# Designing a nanobody against a RelE/ParE family toxin

The target is a type II toxin-antitoxin system RelE/ParE family toxin.

Target sequence: MAKITIKPQALSQFDEIVKSVIEFTGFETSGIRLQSDIFDKIEQIAFMPLSGRAREDGTRETFVRRYRIVYDYDRQADEVIILAIIHSSRLYPRL

Starting nanobody, numbered sequentially along the chain: DVQLQASGGGSVQAGGSLRLSCVASQNLDDDYSLGWYRQVPGSQRERVALIFRERAAYAGSVEGRFTISRDNAKNSIYLQMNNLKPEDSAVYYCRAIGEHLYWGQGTQVTVSS

Folding the sequences together gives this model.
Amino acid sequence: MAKITIKPQALSQFDEIVKSVIEFTGFETSGIRLQSDIFDKIEQIAFMPLSGRAREDGTRETFVRRYRIVYDYDRQADEVIILAIIHSSRLYPRL
Amino acid sequence: DVQLQASGGGSVQAGGSLRLSCVASQNLDDDYSLGWYRQVPGSQRERVALIFRERAAYAGSVEGRFTISRDNAKNSIYLQMNNLKPEDSAVYYCRAIGEHLYWGQGTQVTVSS
């Protein structure tokens, strides 16, 4: 199981997503369920770091619900670095 | 480096209660999600409960019976387990995930019918 580092930007993006879902739906349970699903996916990445789709810039991506998790995998260190958690319609990196 | 120490396991009859505790060696800020996982030998670890900030989530099999809570002043998280069933018997692990991922040592819970 790879070591995980979540970049502060990614954690901030994640928290804003959860808050936004709660605000727009009016249901705290919607945000809590999404929170749970995203952390599950991050742990799945740690177990299978090569499972995400390789991107042209050398990073990897995988999806949970309508959200994209962008990460880097350092094979020598056996380390996963979560770079972004964003809505799947958004570009990474942004223009 | 943060170390997590789980305790509070033991043997109990079905329908009984236990409270698990997990103490972190350093203060974990509110950007860490804390959780409880369990594992039966030969199976994968399964998520039981997690808490991020003030938002708690539970596996369906324990919802309504288990309650996760955190005490930031004591660097601790808890799992209150009520109405225990034999299928709840497992090694329970605490976990912290934020900028880094940390796992605690397990504590055994055994529920006899």

All structures and binding outcomes here come from computer predictions, not measurements.

## CDR2 and CDR3

The first variant pairs L50F in CDR2 with R95S in CDR3, and computed binding goes down. In the starting design, Leu50 rests against the target's Gln35 and Ser36, while Arg95 forms a salt bridge with its Glu43. The variant cannot be placed reliably on the toxin. Added bulk or the missing charge could be responsible.

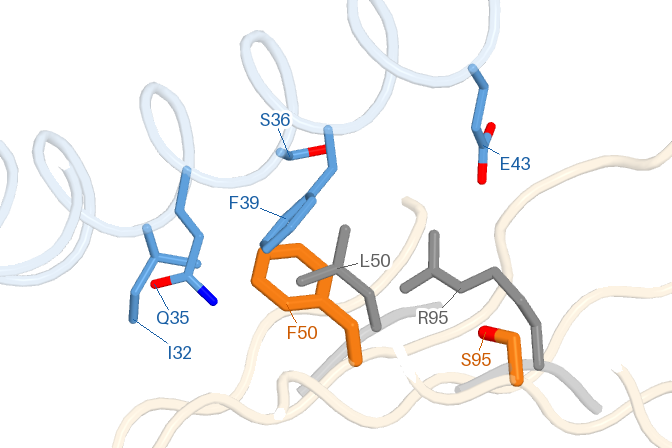
L50F and R95S near the target's Gln35, Ser36 and Glu43, with old side chains in gray, new ones in orange and target residues in blue. Dashes in these pictures mark polar contacts in a single prediction; the text goes by what most predictions agree on, which may be fewer bonds.

With E99D in CDR3, predicted affinity falls. Glu99 hydrogen bonds to the target's Ile6, backbone to backbone, and the variant has no dependable pose. Aspartate has the same backbone atoms and charge, so that contact does not explain the loss.

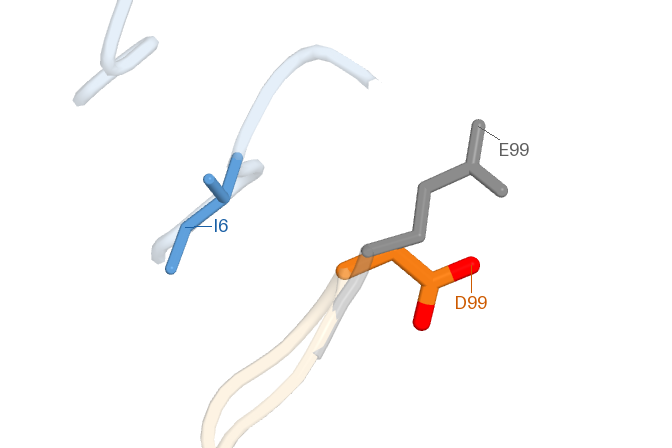
E99D beside the target's Ile6.

Next come A57N in CDR2 and L101A in CDR3, and computed binding goes up sharply. Ala57 only grazes the target's Ile32 and Ser36, whereas Asn57 settles against Ser36. Ala101 keeps leucine's contact with the target's Ile4 and adds a backbone hydrogen bond to it. The binder's Leu50 and Phe52 also pick up the target's Phe39, and its Gln44 reaches Phe47. Neither mutation can be credited alone, and both carry forward in the new running best.

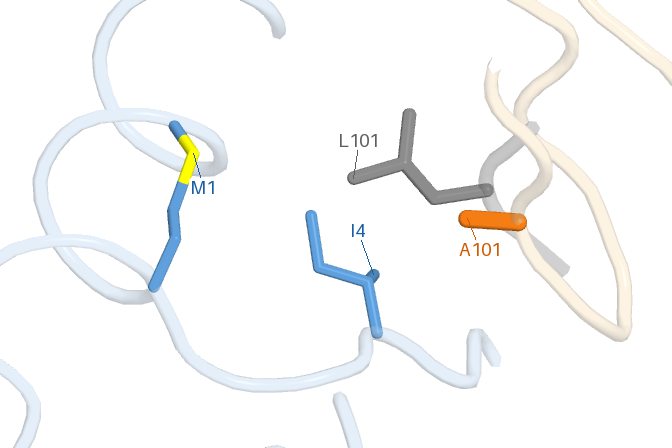
L101A with the target's Met1 and Ile4.

A101E changes the same CDR3 position, and predicted affinity rises by a wide margin. Where alanine paired with the target's Ile4, glutamate hydrogen bonds to that residue's backbone and lies against Lys3. An acidic side chain plausibly suits a neighboring lysine, although no salt bridge appears between them. Elsewhere, the binder's Arg47 gains a salt bridge to the target's Glu43, and Asn57 a hydrogen bond to its Gln35. This becomes the running best.

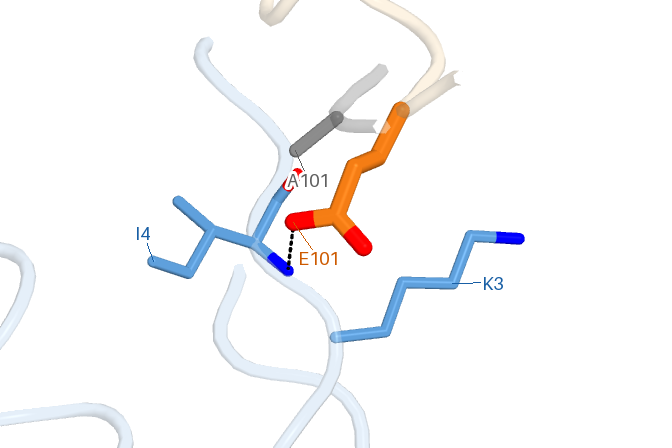
A101E alongside the target's Lys3 and Ile4.

## CDR1 and the neighboring loops

Combining S33G in CDR1 with G98P in CDR3 is computed to be highly unfavorable. In the running best, Ser33 touches the target's Phe39 and Gly98 shares a backbone hydrogen bond with its Ile6. No reliable complex emerges. Proline constrains the backbone and lacks an amide hydrogen, which could disrupt that pairing, but losing the serine side chain may matter too.

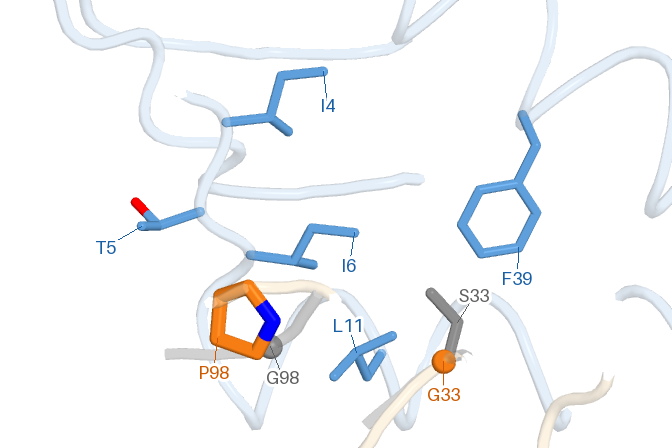
G98P and S33G overlaid on the earlier pose, with the target's Ile6 and Phe39.

Predicted affinity falls steeply with S33R in CDR1 and R53K in CDR2. These replace the small serine beside the target's Phe39 and the arginine that forms a salt bridge with its Asp15. The binding position becomes uncertain. Lysine keeps the positive charge, so crowding at 33 is a reasonable but untested suspicion.

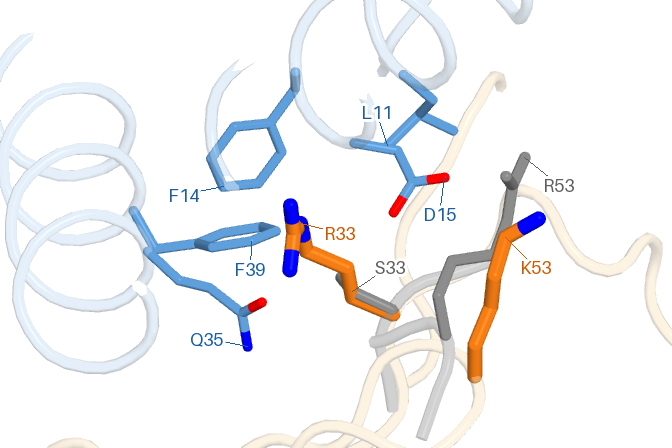
S33R and R53K overlaid on the earlier pose, near the target's Asp15 and Phe39.

## Around the target's helices and strand

N57S in CDR2 together with R95V in CDR3 sends computed binding far down. Asn57 hydrogen bonds to the target's Gln35 and Ser36, and Arg95 pairs with its Glu43. Serine has less reach and valine has no charge, so both sites may suffer, though there is no trustworthy pose to inspect.

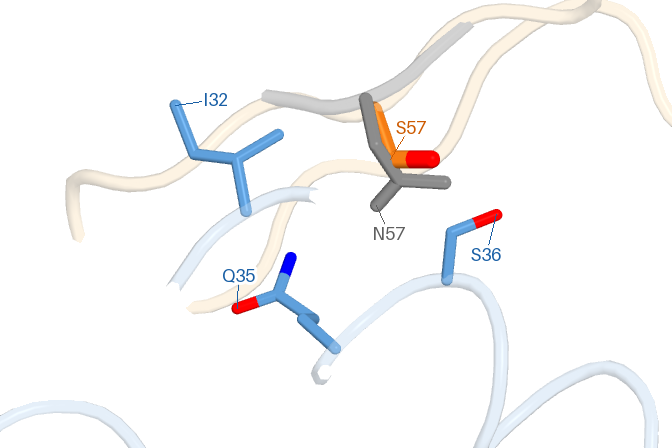
N57S overlaid on the earlier pose, by the target's Ile32, Gln35 and Ser36.

On its own, N57Q is computed to be unfavorable. Glutamine still touches the target's Ser36 but loses asparagine's hydrogen bonds to Gln35 and Ser36, and the binder's Gln44 leaves the target's Phe47. The extra carbon seems to put the same amide group in a less useful place.

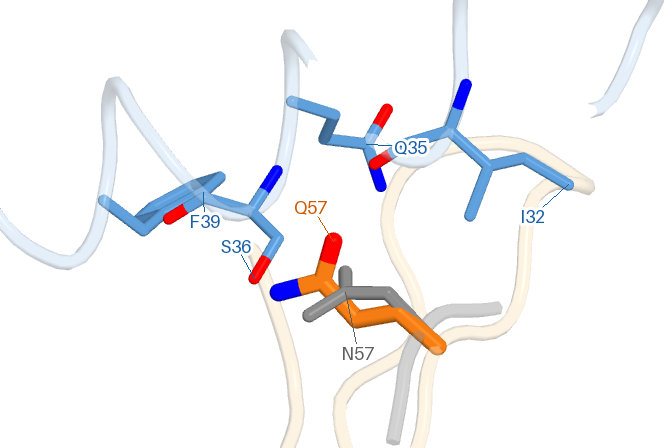
N57Q facing the target's Gln35 and Ser36.

R55V, also in CDR2, brings a large fall in predicted affinity. Arg55 forms a salt bridge with the target's Asp15, leans on Val18 and hydrogen bonds to Gln35 through both backbone and side chain. The valine variant finds no convincing pose, probably because a short, nonpolar side chain supplies neither the reach nor the charge.

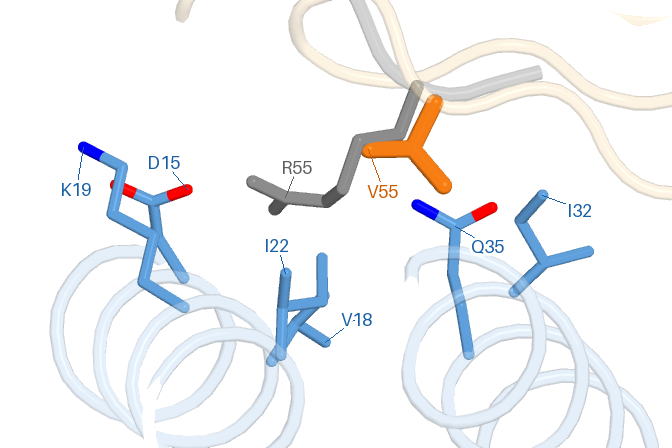
R55V among the target's Asp15, Val18 and Gln35.

When CDR3 takes G98K and H100N, computed binding goes down a long way. Gly98 pairs with the backbone of the target's Ile6, while His100 only brushes Thr5. The variant's placement is unreliable. Lysine may disturb a loop shape that glycine allows, but its effect cannot be separated from asparagine's.

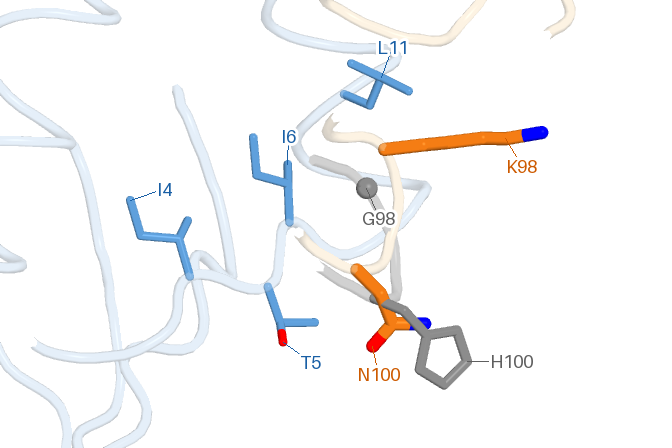
G98K and H100N near the target's Thr5 and Ile6.

With R55F in CDR2, predicted affinity falls. The ring lies against the target's Val18, Ile22, Glu28 and Ile32, and the backbone hydrogen bond to Gln35 survives. Arginine's salt bridge to Asp15 and its side-chain bond to Gln35 are gone. The binder's Glu54 gains a salt bridge with the target's Lys19 but also approaches the like-charged Asp15. Nonpolar bulk appears to replace part of what arginine offers, which would fit valine's larger loss.

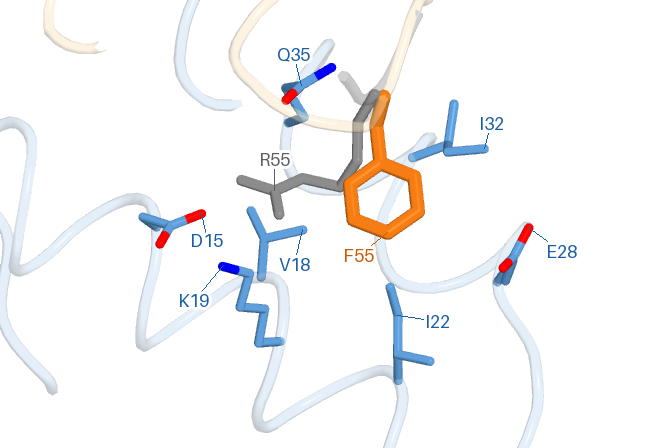
R55F with the target's Asp15, Val18, Ile22, Glu28 and Ile32.

R53M in CDR2 plus I97L in CDR3 is computed to be favorable. Methionine stays against the target's Asp15 without arginine's salt bridge, and leucine covers the target's Ile4 and Ile6 as isoleucine did. The binder's Asp31 and Phe52 regain the target's Leu11 and Phe39, respectively, while Tyr37 and Arg47 lose polar contacts with its Glu43. Better nonpolar fit may outweigh those losses, though the contacts do not say which mutation helps. Both join the running best.

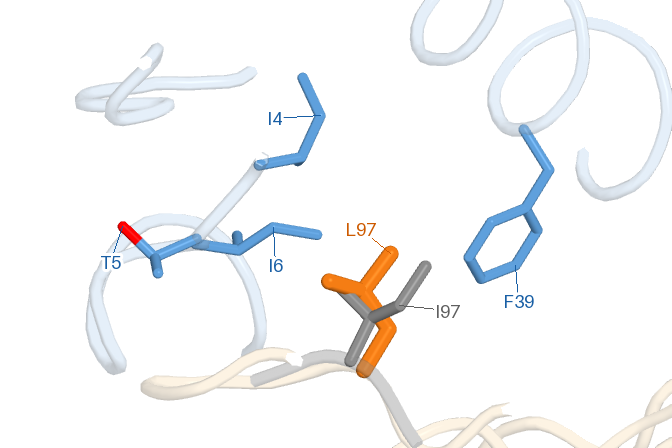
I97L against the target's Ile4 and Ile6.

Pairing the CDR2 reversion M53R with G98F in CDR3 drives computed binding sharply down. Arg53 restores the salt bridge to the target's Asp15. Phe98 keeps glycine's backbone bond to Ile6 and adds contact with the target's Pro8 and Leu11. However, the binder's Glu99 and Glu101 lose their hydrogen bonds to the target's Ile6 and Ile4. The ring may be pushing CDR3 off the strand, although it is not tested alone.

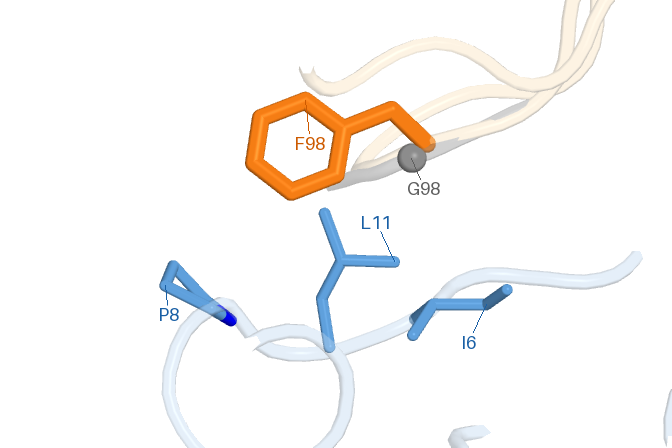
G98F beside the target's Ile6, Pro8 and Leu11.

## The helical face around Gln35 and Phe39

Predicted affinity falls heavily for F52L in CDR2 with R95L in CDR3. Phe52 nestles among the target's Leu11, Phe14, Gln35 and Phe39, and Arg95 holds the salt bridge to Glu43. The variant yields no credible pose. Leucine offers less surface at one site and no charge at the other, and either could be costly.

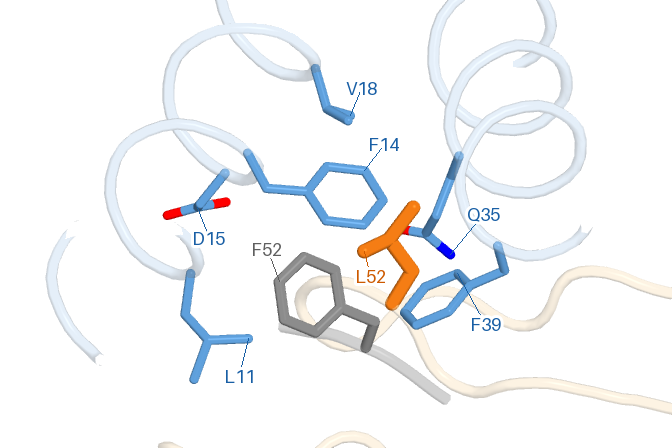
F52L overlaid on the earlier pose, among the target's Leu11, Phe14, Gln35 and Phe39.

The combination of N57R in CDR2 and L97Y in CDR3 is computed to be strongly unfavorable. In this running best, Asn57 simply rests on the target's Ser36, and Leu97 on its Ile4 and Ile6. Both replacements are larger, so crowding is plausible, but the pose is too uncertain to show it.

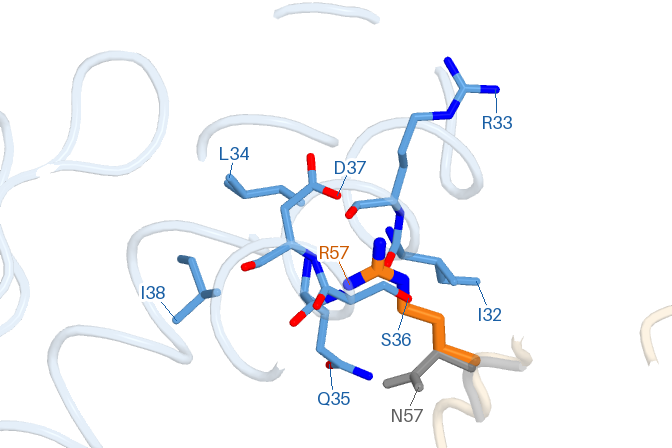
N57R overlaid on the earlier pose, near the target's Ile32, Gln35 and Ser36.

With M53R and N57V, both in CDR2, computed binding goes down substantially. Arg53 recovers the salt bridge with the target's Asp15 but sits near the like-charged Lys19. Val57 touches the target's Ile32 and Gln35 as well as Ser36. Meanwhile, the binder's Asp31 and Arg55 lose the target's Leu11 and Ile22, respectively. Repulsion or a shifted fit may contribute, but the contacts do not clearly explain so large a drop.

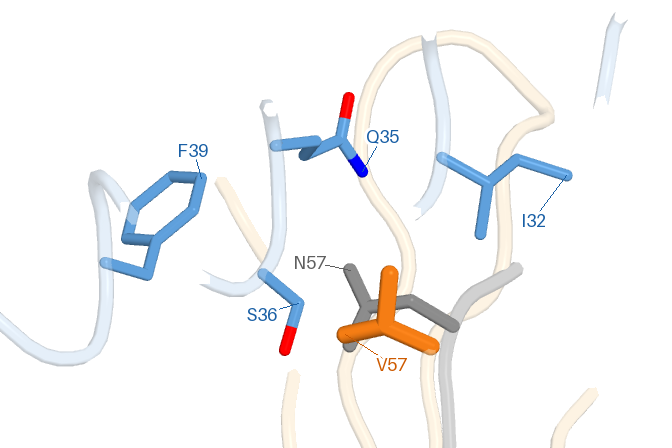
N57V by the target's Ile32, Gln35 and Ser36.

L50A in CDR2 lowers predicted affinity. Leucine leans on the target's Phe39, whereas alanine makes no consistent contact, and the binder's Glu101 loses its hydrogen bond to the target's Ile4. The binder's Tyr37 and Arg47 gain hydrogen bonds, but these apparently do not make up for the losses.

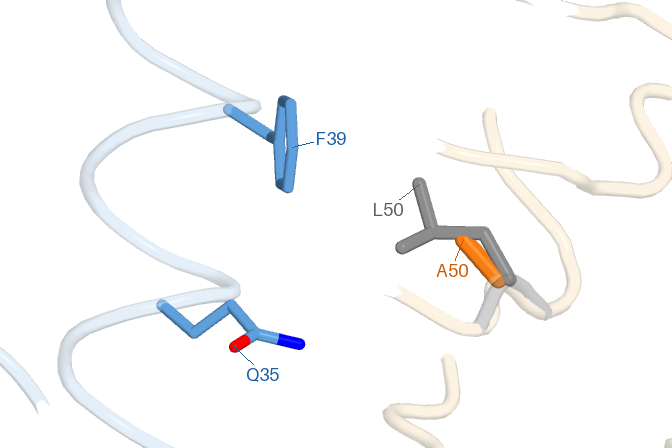
L50A opposite the target's Gln35 and Phe39.

## The whole interface

The best design overall carries R53M, A57N, I97L and L101E. Its modelled interface is confident, and its predicted affinity is far above the starting design's.

Final sequence: DVQLQASGGGSVQAGGSLRLSCVASQNLDDDYSLGWYRQVPGSQRERVALIFMERANYAGSVEGRFTISRDNAKNSIYLQMNNLKPEDSAVYYCRALGEHEYWGQGTQVTVSS

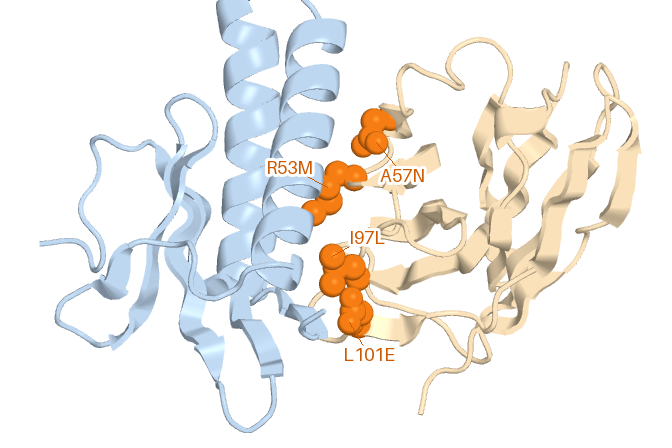
The final complex, with the target pale blue, the binder pale orange and side chains that differ from the start as orange spheres.

Along the target's strand, the predictions favor a CDR3 that keeps its hydrogen bonds to the backbone of Ile4 and Ile6. That means aliphatic Leu97, small Gly98, glutamate rather than aspartate at 99, and Glu101, which is computed to be much better than alanine.

On the helices, they favor nonpolar cover from the binder's Leu50 and Phe52 around the target's Phe39, with small Ser33 alongside. Charge comes from the binder's Arg55, which in the final model pairs with the target's Asp15 and Glu28, and from Arg47 and Arg95, which pair with Asp40 and Glu43. The binder's Asn57 suits the target's Ser36, and neutral Met53 is accommodated beside Asp15.

The clearest changes to avoid are a nonpolar side chain at 55, glutamine at 57 and alanine at 50. Every variant that replaces Ser33, Phe52, Arg95 or Gly98 also has lower computed binding, but each carries another mutation, so the case for keeping those residues is less direct.